# Shaping a minibinder for phosphoserine phosphatase

The target is phosphoserine phosphatase from Ignavibacterium.

Target sequence: MKLFAFDFDKTITITDTILPLCKFLSKRFNSSLSFYLIQLLFAVYRIKLISSKKFKESVIKYLLKNKNSVEIENAILDFYKLNYEKLFNSVIINLIEEEKKAGNRIIIVTSNLDLFVYPIKKLLPVDEVFGTKVKIVNELVYDSIEGENCSGNEKSRVIQEYKSNQQFDKVISYGDSSGDFEMLKSSDESFIAEYRFNSVISKIMCRLRYICGKTCNDGFQVTFKKFNSS

Starting minibinder, 81 residues: MVEELIDKIWKVVKKMAKDEENAEKYYKEIEKLLKELKKAPKDSDEVFDVLMRKIEEDPELVEFLAQVVSILAILFKFKFR

Folding the sequences together gives this model.
């Protein structure tokens, strides 16, 4: 049995999903001010004035806090269904389905909020989702992250813990960024996404769309290349 | 020093909101202040706390400020290529 570990954003999906999900949820909750605040805090994070952890905590605090987690999960599932063909990388989706049919284990290891990604289990044959844990008690969303931001060494720790309960012949991993490097280095085989934009203008337009809470699904190509840490 | 720089940025944004005809001038000033803020000794909790206080004082500016900082964030990234 092989273990396949996938990052979610820009690996299973072709774009980042946090801002589009936040916009969708803000409309569902009639809270447009929450989206503008999150948009501002994202931009502040992008220029490195606040940490990614602080940004994610702000998403929880200003958009999700005191809401029912099942209602949030159902809304997120609606978003994924509505955007399925444009949001997800069909090559990776087919790989996940084929490897699951072959009897292999499929997990997602993401720095994204686990609450945002967990609903994918209803659309894809994924055995487990590990991410940045949102504190939830009796279906009530609190205002904090439980434990560590699931990035860098934390991704490797999560995979090592998962492996301790089962034996795998191989660990194969897929990622897109420096937050995945420790996971990719520690795997028997690993692959990293390469994004090629048609032009500088295409790249700028995708960034503008994303900041506005829209998906960007054209103007570039994505391929996966074997990751070589040496 | 973090609070002083954020206060200056907030004041420029307020001026820009009232005088859109001179937007390029205000973008240049905000860009300069953001570069100073980025160099200043700080942590993200300090930046976050000051920013949230300013937002609580003038919540109507959040949408406009989000647009301004987002545009500058994109430009910073391409300028350093």
């Amino acid at each position: 049995m092989k273990l396949f570990a996938f990052d979610f954003d820009k690996t299973i999906t072709i774009t980042d999903t946090i801002l589009p999900l936040c916009k969708f949820l803000s409309k569902r909750f009639n809270s447009s001010l929450s989206f503008y605040l999150i948009q501002l805090l994202f931009a502040v994070y992008r220029i490195k004035l606040i940490s990614s952890k602080k940004f994610k905590e702000s998403v929880i605090k200003y958009l999700l806090k005191n809401k029912n987690s099942v209602e949030i999960e159902n809304a997120i599932l609606d978003f994924y269904k509505l955007n399925y063909e444009k949001l997800f990388n069909s090559v990776i989706i087919n790989l996940i389905e084929e490897e699951k049919k072959a009897g292999n284990r499929i997990i997602i290891v993401t720095s994204n909020l686990d609450l945002f990604v967990y609903p994918i289990k209803k659309l894809l044959p994924v055995d487990e989702v590990f991410g940045t844990k949102v504190k939830i008690v009796n279906e009530l969303v609190y205002d904090s992250i439980e434990g560590e931001n699931c990035s860098g060494n934390e991704k490797s720790r999560v995979i090592q813990e998962y492996k301790s309960n089962q034996q795998f012949d191989k660990v194969i991993s897929y990622g897109d960024s420096s937050g995945d490097f420790e996971m990719l280095k520690s795997s028997d085989e690993s692959f990293i996404a390469e994004y090629r934009f048609n032009s500088v203008i295409s790249k700028i337009m995708c960034r503008l769309r994303y900041i506005c809470g829209k998906t960007c699904n054209d103007g570039f190509q994505v391929t996966f290349k074997k990751f070589n840490s040496s | 020093m973090v609070e002083e720089l954020i206060d200056k940025i907030w004041k420029v944004v307020k001026k820009m909101a009232k005088d859109e005809e001179n937007a390029e001038k205000y973008y240049k000033e905000i860009e300069k202040l953001l570069k100073e803020l980025k160099k200043a000794p700080k942590d993200s909790d300090e930046v976050f706390d000051v920013l949230m206080r300013k937002i609580e004082e003038d919540p109507e500016l959040v949408e406009f400020l989000a647009q301004v900082v987002s545009i500058l964030a994109i430009l910073f990234k391409f300028k350093f290529r």

The target site includes a largely hydrophobic helix bearing Y36, L37, L40 and A43, a loop from K48 to S51, and nearby K54 and Y62. A separate helical stretch contributes I204, R207 and I211.

All structures and binding changes here are computed predictions, not laboratory measurements. Each step edits the template, meaning the best binder so far.

## Step 1

Q: Do L to I at position 37, E to D at position 63 and R to K at position 81 affect predicted binding at all?

A: Yes, they weaken it. In the template, binder L37 rests on target L49, E63 hydrogen-bonds to target Y36, and R81 lies near target K203 and R207. The variant cannot be placed reliably, so the cause is unclear, although each edit is chemically conservative.

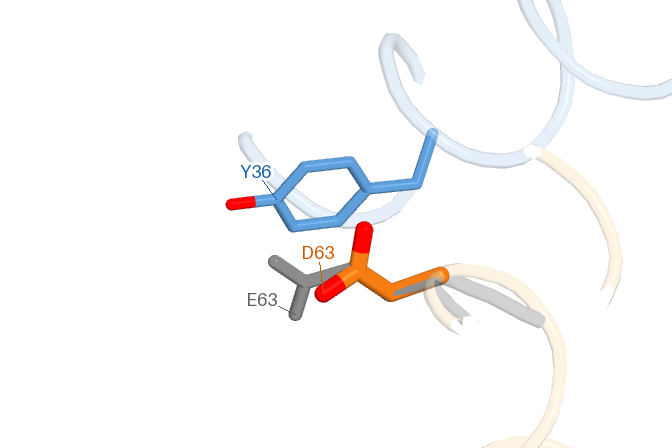
E to D at position 63 beside target Y36, with the old side chain gray, the new one orange and target residues blue. Dashes in these pictures mark polar contacts in a single prediction; the text goes by what most predictions agree on, which may be fewer bonds.

## Step 2

Q: Would A to H at position 66, K to W at position 77 and R to D at position 81 make the design bind less well than the template?

A: Yes, less well, according to the prediction. Binder A66 fits against target Q39 and L40, while binder K77 and R81 sit near positive target residues. Removing those like charges sounds helpful, but the added rings may cause crowding. No dependable pose emerges to check this.

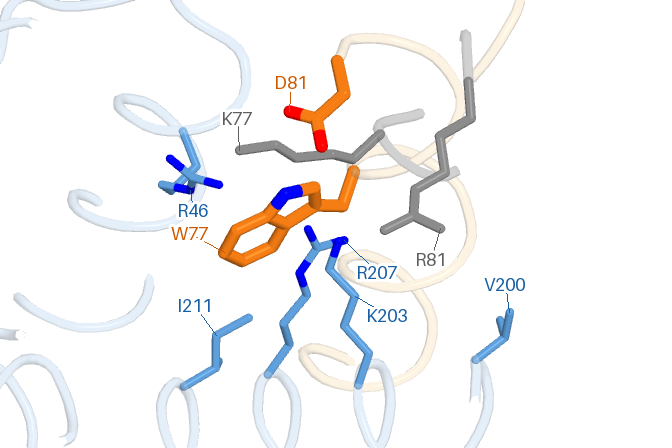
K to W at position 77 and R to D at position 81, overlaid on the template's pose near target R46, K203 and R207.

## Step 3

Q: Is a variant with L to Y at position 51, L to F at position 65 and K to E at position 77 worse at binding than the template?

A: Yes, it is predicted to be far worse, and its placement is uncertain. Binder L51 only grazes target L41 and V44, and binder L65 leans on target L40. Glutamate should suit target R46 and R207, so the larger aromatics are plausible suspects, though neither is tested alone.

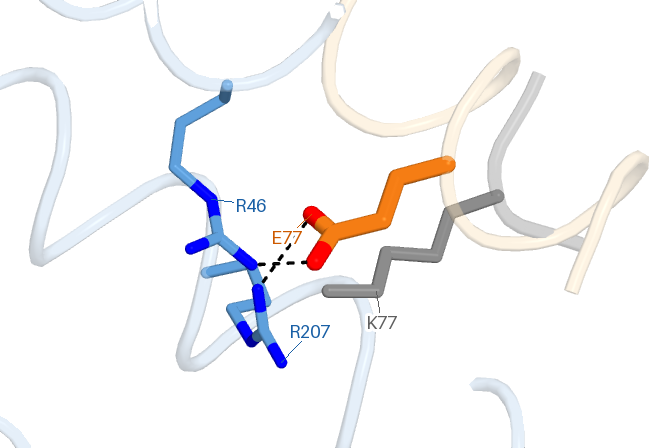
K to E at position 77 with target R46 and R207.

## Step 4

Q: Is the binder worse than the template after I to V at position 55?

A: No, it is predicted to bind better, and the edit is kept. This residue in the binder's third helix switches its contact from target L40 to L37. Valine is still branched and hydrophobic but one carbon smaller, which may ease the fit against the target helix.

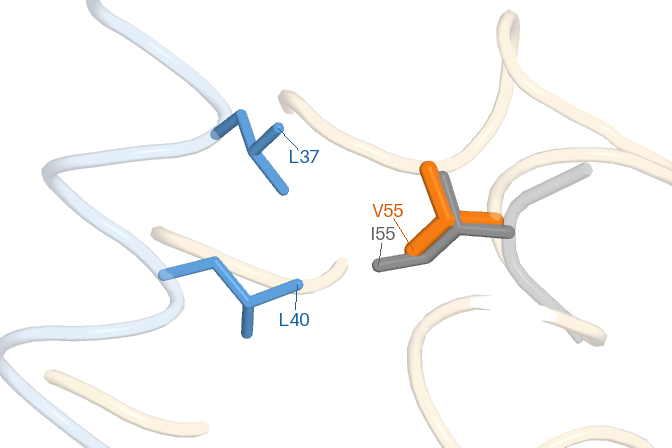
I to V at position 55 with target L37 and L40.

## Step 5

Q: Do S to W at position 44, V to F at position 47 and A to N at position 66 make a better binder than the template?

A: No, the prediction is a poorer binder. Binder W44 still touches target I50 but lacks serine's hydrogen bond to the target S51 backbone. Binder F47 trades target I50 for V44, and binder N66 bonds to the target Q39 backbone.

The pose shifts. Despite some new contacts, binder D45 loses its salt bridge to target K54, and binder V62 and L65 leave target Y36 and L40. The added bulk probably displaces a better arrangement.

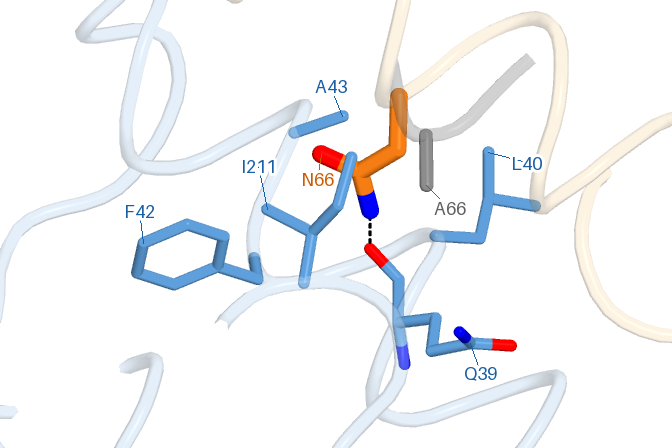
A to N at position 66 near target Q39, A43 and I211, with the old binder overlaid on the new pose.

## Step 6

Q: Do V to R at position 62, L to W at position 65 and V to L at position 69 give the target a stronger partner?

A: No, a far weaker one is predicted, with no trustworthy pose. These positions on the binder's fourth helix cover target Y36, L40 and A43 in the template. A charge or a large ring may disrupt that hydrophobic patch, but the effects cannot be separated.

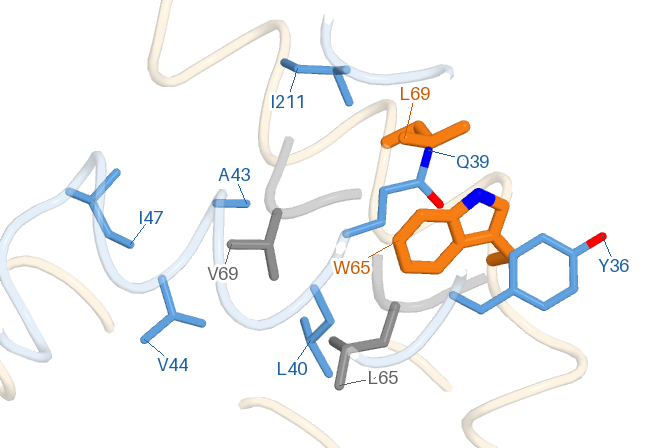
V to L at position 69 and L to W at position 65, overlaid on the template's pose near target Y36, L40 and A43.

## Step 7

Q: Does V to Y at position 69 do anything to predicted binding?

A: Yes, it weakens it greatly. Binder V69 nestles against target L40 and A43, whereas the tyrosine variant finds no convincing position. A long aromatic with a polar tip is probably too much for this space.

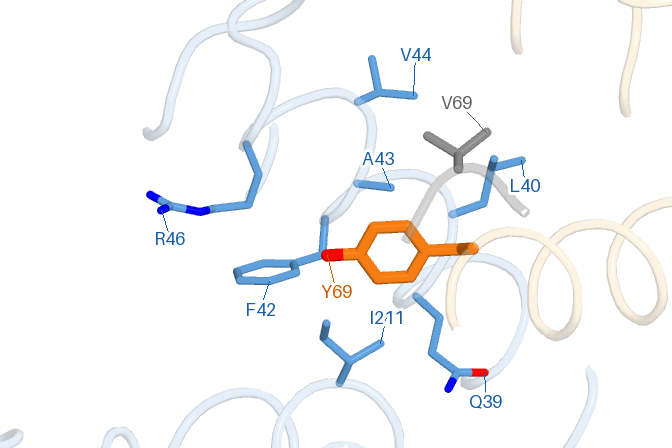
V to Y at position 69 among target L40, A43 and V44.

## Step 8

Q: Would a variant with K to L at position 42 and L to Q at position 65 bind less well than the template?

A: Yes, it is expected to bind far less well, and its pose is unresolved. Binder K42 only brushes target L49, while binder L65 sits against target L40. Putting a polar amide at that hydrophobic contact is the likelier cause.

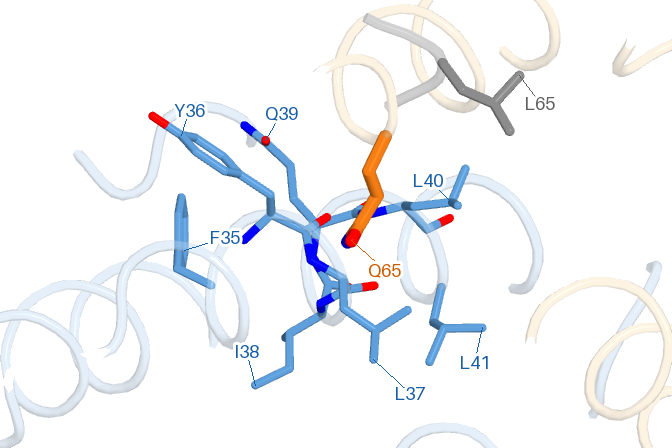
L to Q at position 65, overlaid on the template's pose near target Y36, L37 and L40.

## Step 9

Q: Is the design worse at binding with A to F at position 66, I to L at position 74 and K to Y at position 77?

A: Yes, far worse in the prediction. The template tucks A66 against target Q39 and L40, I74 against target R207, L208 and I211, and K77 against target R207. The new contacts are uncertain. Every enlargement of position 66 so far accompanies a loss, suggesting limited room, though always alongside other edits.

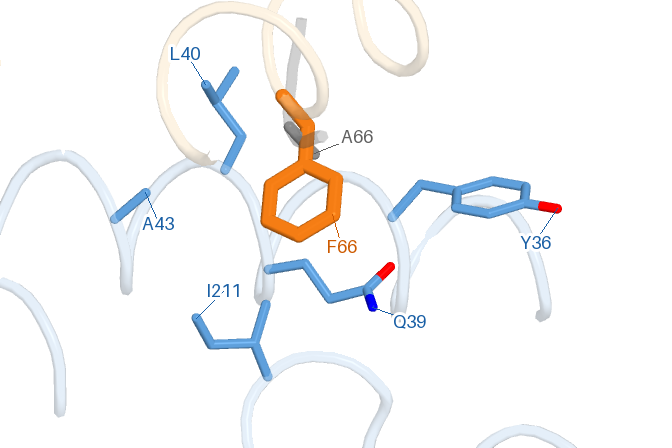
A to F at position 66 near target Q39, L40 and I211.

## Step 10

Q: Does F to H at position 48 leave a worse binder than the template?

A: No, modelled binding improves, and the edit joins the template. Histidine retains phenylalanine's contacts with target L41, K54 and Y62 and adds a hydrogen bond to Y62. A ring that can both pack and hydrogen-bond seems to suit this partly polar spot.

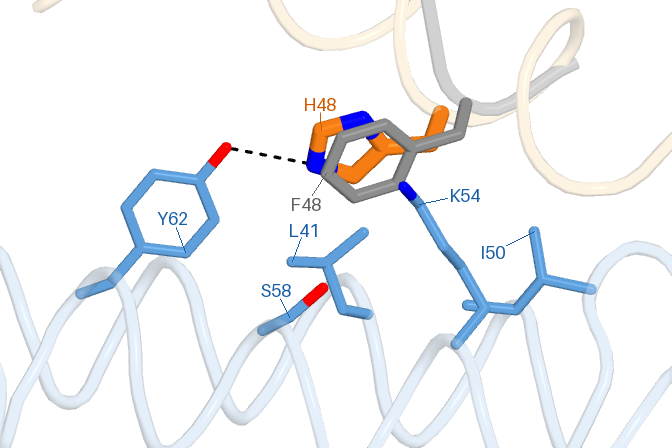
F to H at position 48 with target L41, K54 and Y62.

## Step 11

Q: Is the version with E to F at position 63 a better binder than the template?

A: No, they are predicted to be on par, so the template stays. Binder F63 still contacts target Y36 but loses the hydrogen bond, while binder Q67 gains one to target Q39. Either these changes offset each other or the original bond may matter little.

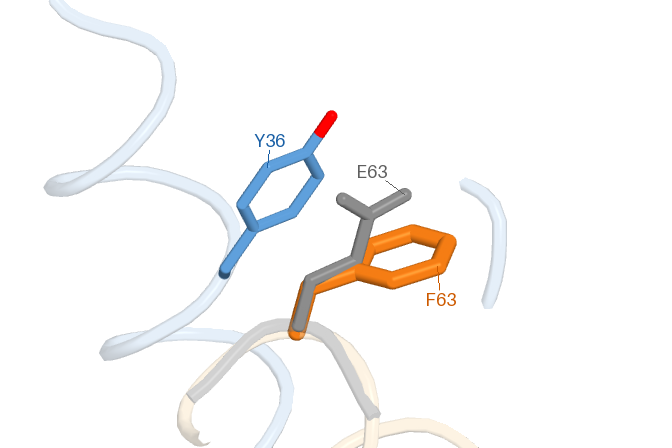
E to F at position 63 beside target Y36.

## Step 12

Q: Do S to T at position 44 and L to K at position 51 give the target a stronger partner?

A: No, the computed result is a far weaker one that cannot be placed with confidence. Binder S44 touches target I50 and K54 and bonds to the S51 backbone, while binder L51 now meets target V44. Lysine may bury a charge there, or threonine's extra methyl may crowd the target loop.

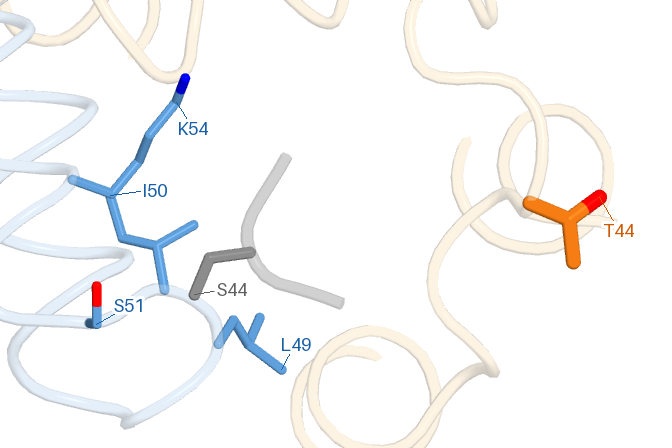
S to T at position 44, overlaid on the template's pose near target I50, S51 and K54.

## Step 13

Q: Do E to K at position 63 and F to M at position 76 change predicted binding at all?

A: Yes, they strengthen it, and both carry forward. Binder K63 lies against target Y36 without glutamate's hydrogen bond. Binder M76 gives up phenylalanine's contact with target I47 and finds no lasting replacement. These contacts do not explain the gain.

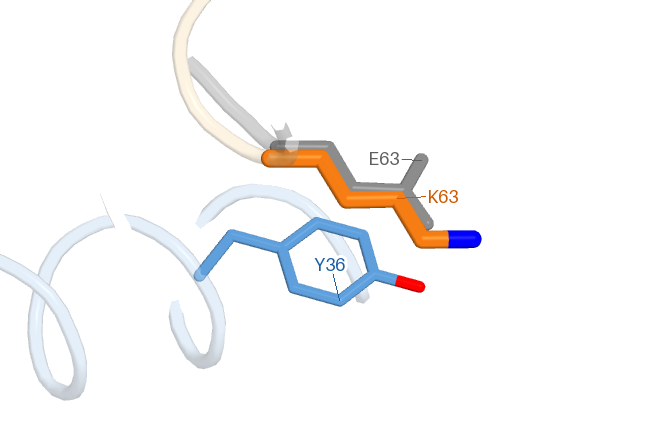
E to K at position 63 beside target Y36.

## Step 14

Q: Would the variant with V to L at position 62 bind less well than the template?

A: No, it is predicted to bind about as well, and the edit is not kept. Leucine retains target Y36 and L37 but loses L33. Elsewhere, binder H48 and A73 pick up contacts with target L41 and A43, respectively, perhaps balancing that loss.

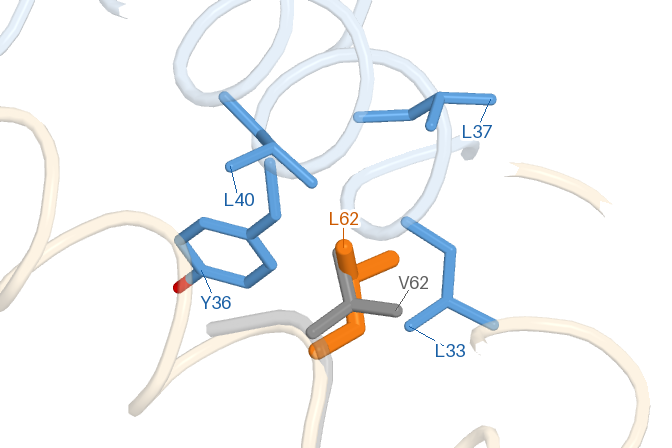
V to L at position 62 with target L33, Y36 and L37.

## Step 15

Q: Is the variant with F to I at position 78 worse at binding than the template?

A: No, their predictions are comparable, and the template keeps F78. Isoleucine in this binder loop holds target I204 but loses R207, suggesting that a hydrophobic side chain can serve here without a ring.

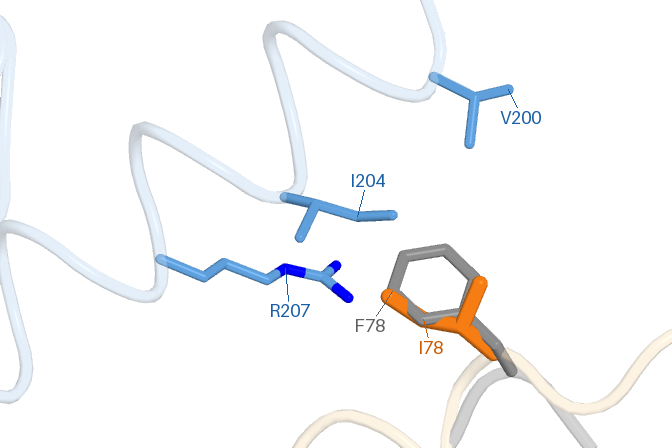
F to I at position 78 with target V200, I204 and R207.

## Step 16

Q: Is the binder worse than the template after K to R at position 38, V to L at position 69 and K to S at position 77?

A: No, it is predicted to bind better, and all three edits are kept. Binder R38 retains target L49 and adds packing and a backbone hydrogen bond with target I47, despite the like charge of target K48 nearby. Binder S77 removes a positive charge near target R46 and R207 and hydrogen-bonds to R207. Binder L69 keeps target L40 but leaves A43, while binder A73 gains target A43 and I47.

No single edit can take the credit. Leucine at position 69 is tolerated here, however, which points suspicion in step 6 toward its companions.

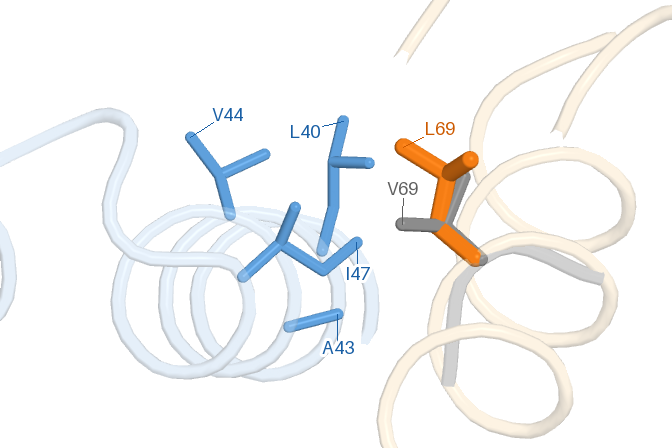
V to L at position 69 with target L40, A43, V44 and I47.

## What this target wants

The best design comes from step 16 and is predicted to bind far better than the start, with a confidently modelled interface.

Final sequence: MVEELIDKIWKVVKKMAKDEENAEKYYKEIEKLLKELRKAPKDSDEVHDVLMRKVEEDPELVKFLAQVLSILAILMSFKFR

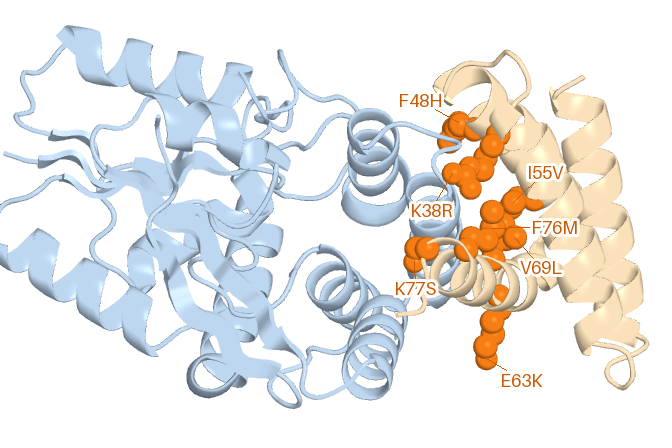
The final complex, with the target pale blue, the binder pale orange and side chains that differ from the start as orange spheres.

The predictions favor an aliphatic center, with binder L51, L65, A66 and L69 around target L40, the smaller valine at position 55, and I74 against target L208 and I211. Around it they favor polar contacts: binder H48 with target Y62, D45 with target K54, and S44 with the target S51 backbone. Binder R38 and S77 add hydrogen bonds, though they are supported only as part of a combination, as are K63 and M76. Positions 62, 63 and 78 allow some variation.

The clearest thing the predictions disfavor is tyrosine at position 69. Combined edits also suggest avoiding bulk at position 66, and aromatic or polar replacements for the binder's leucines at positions 51 and 65.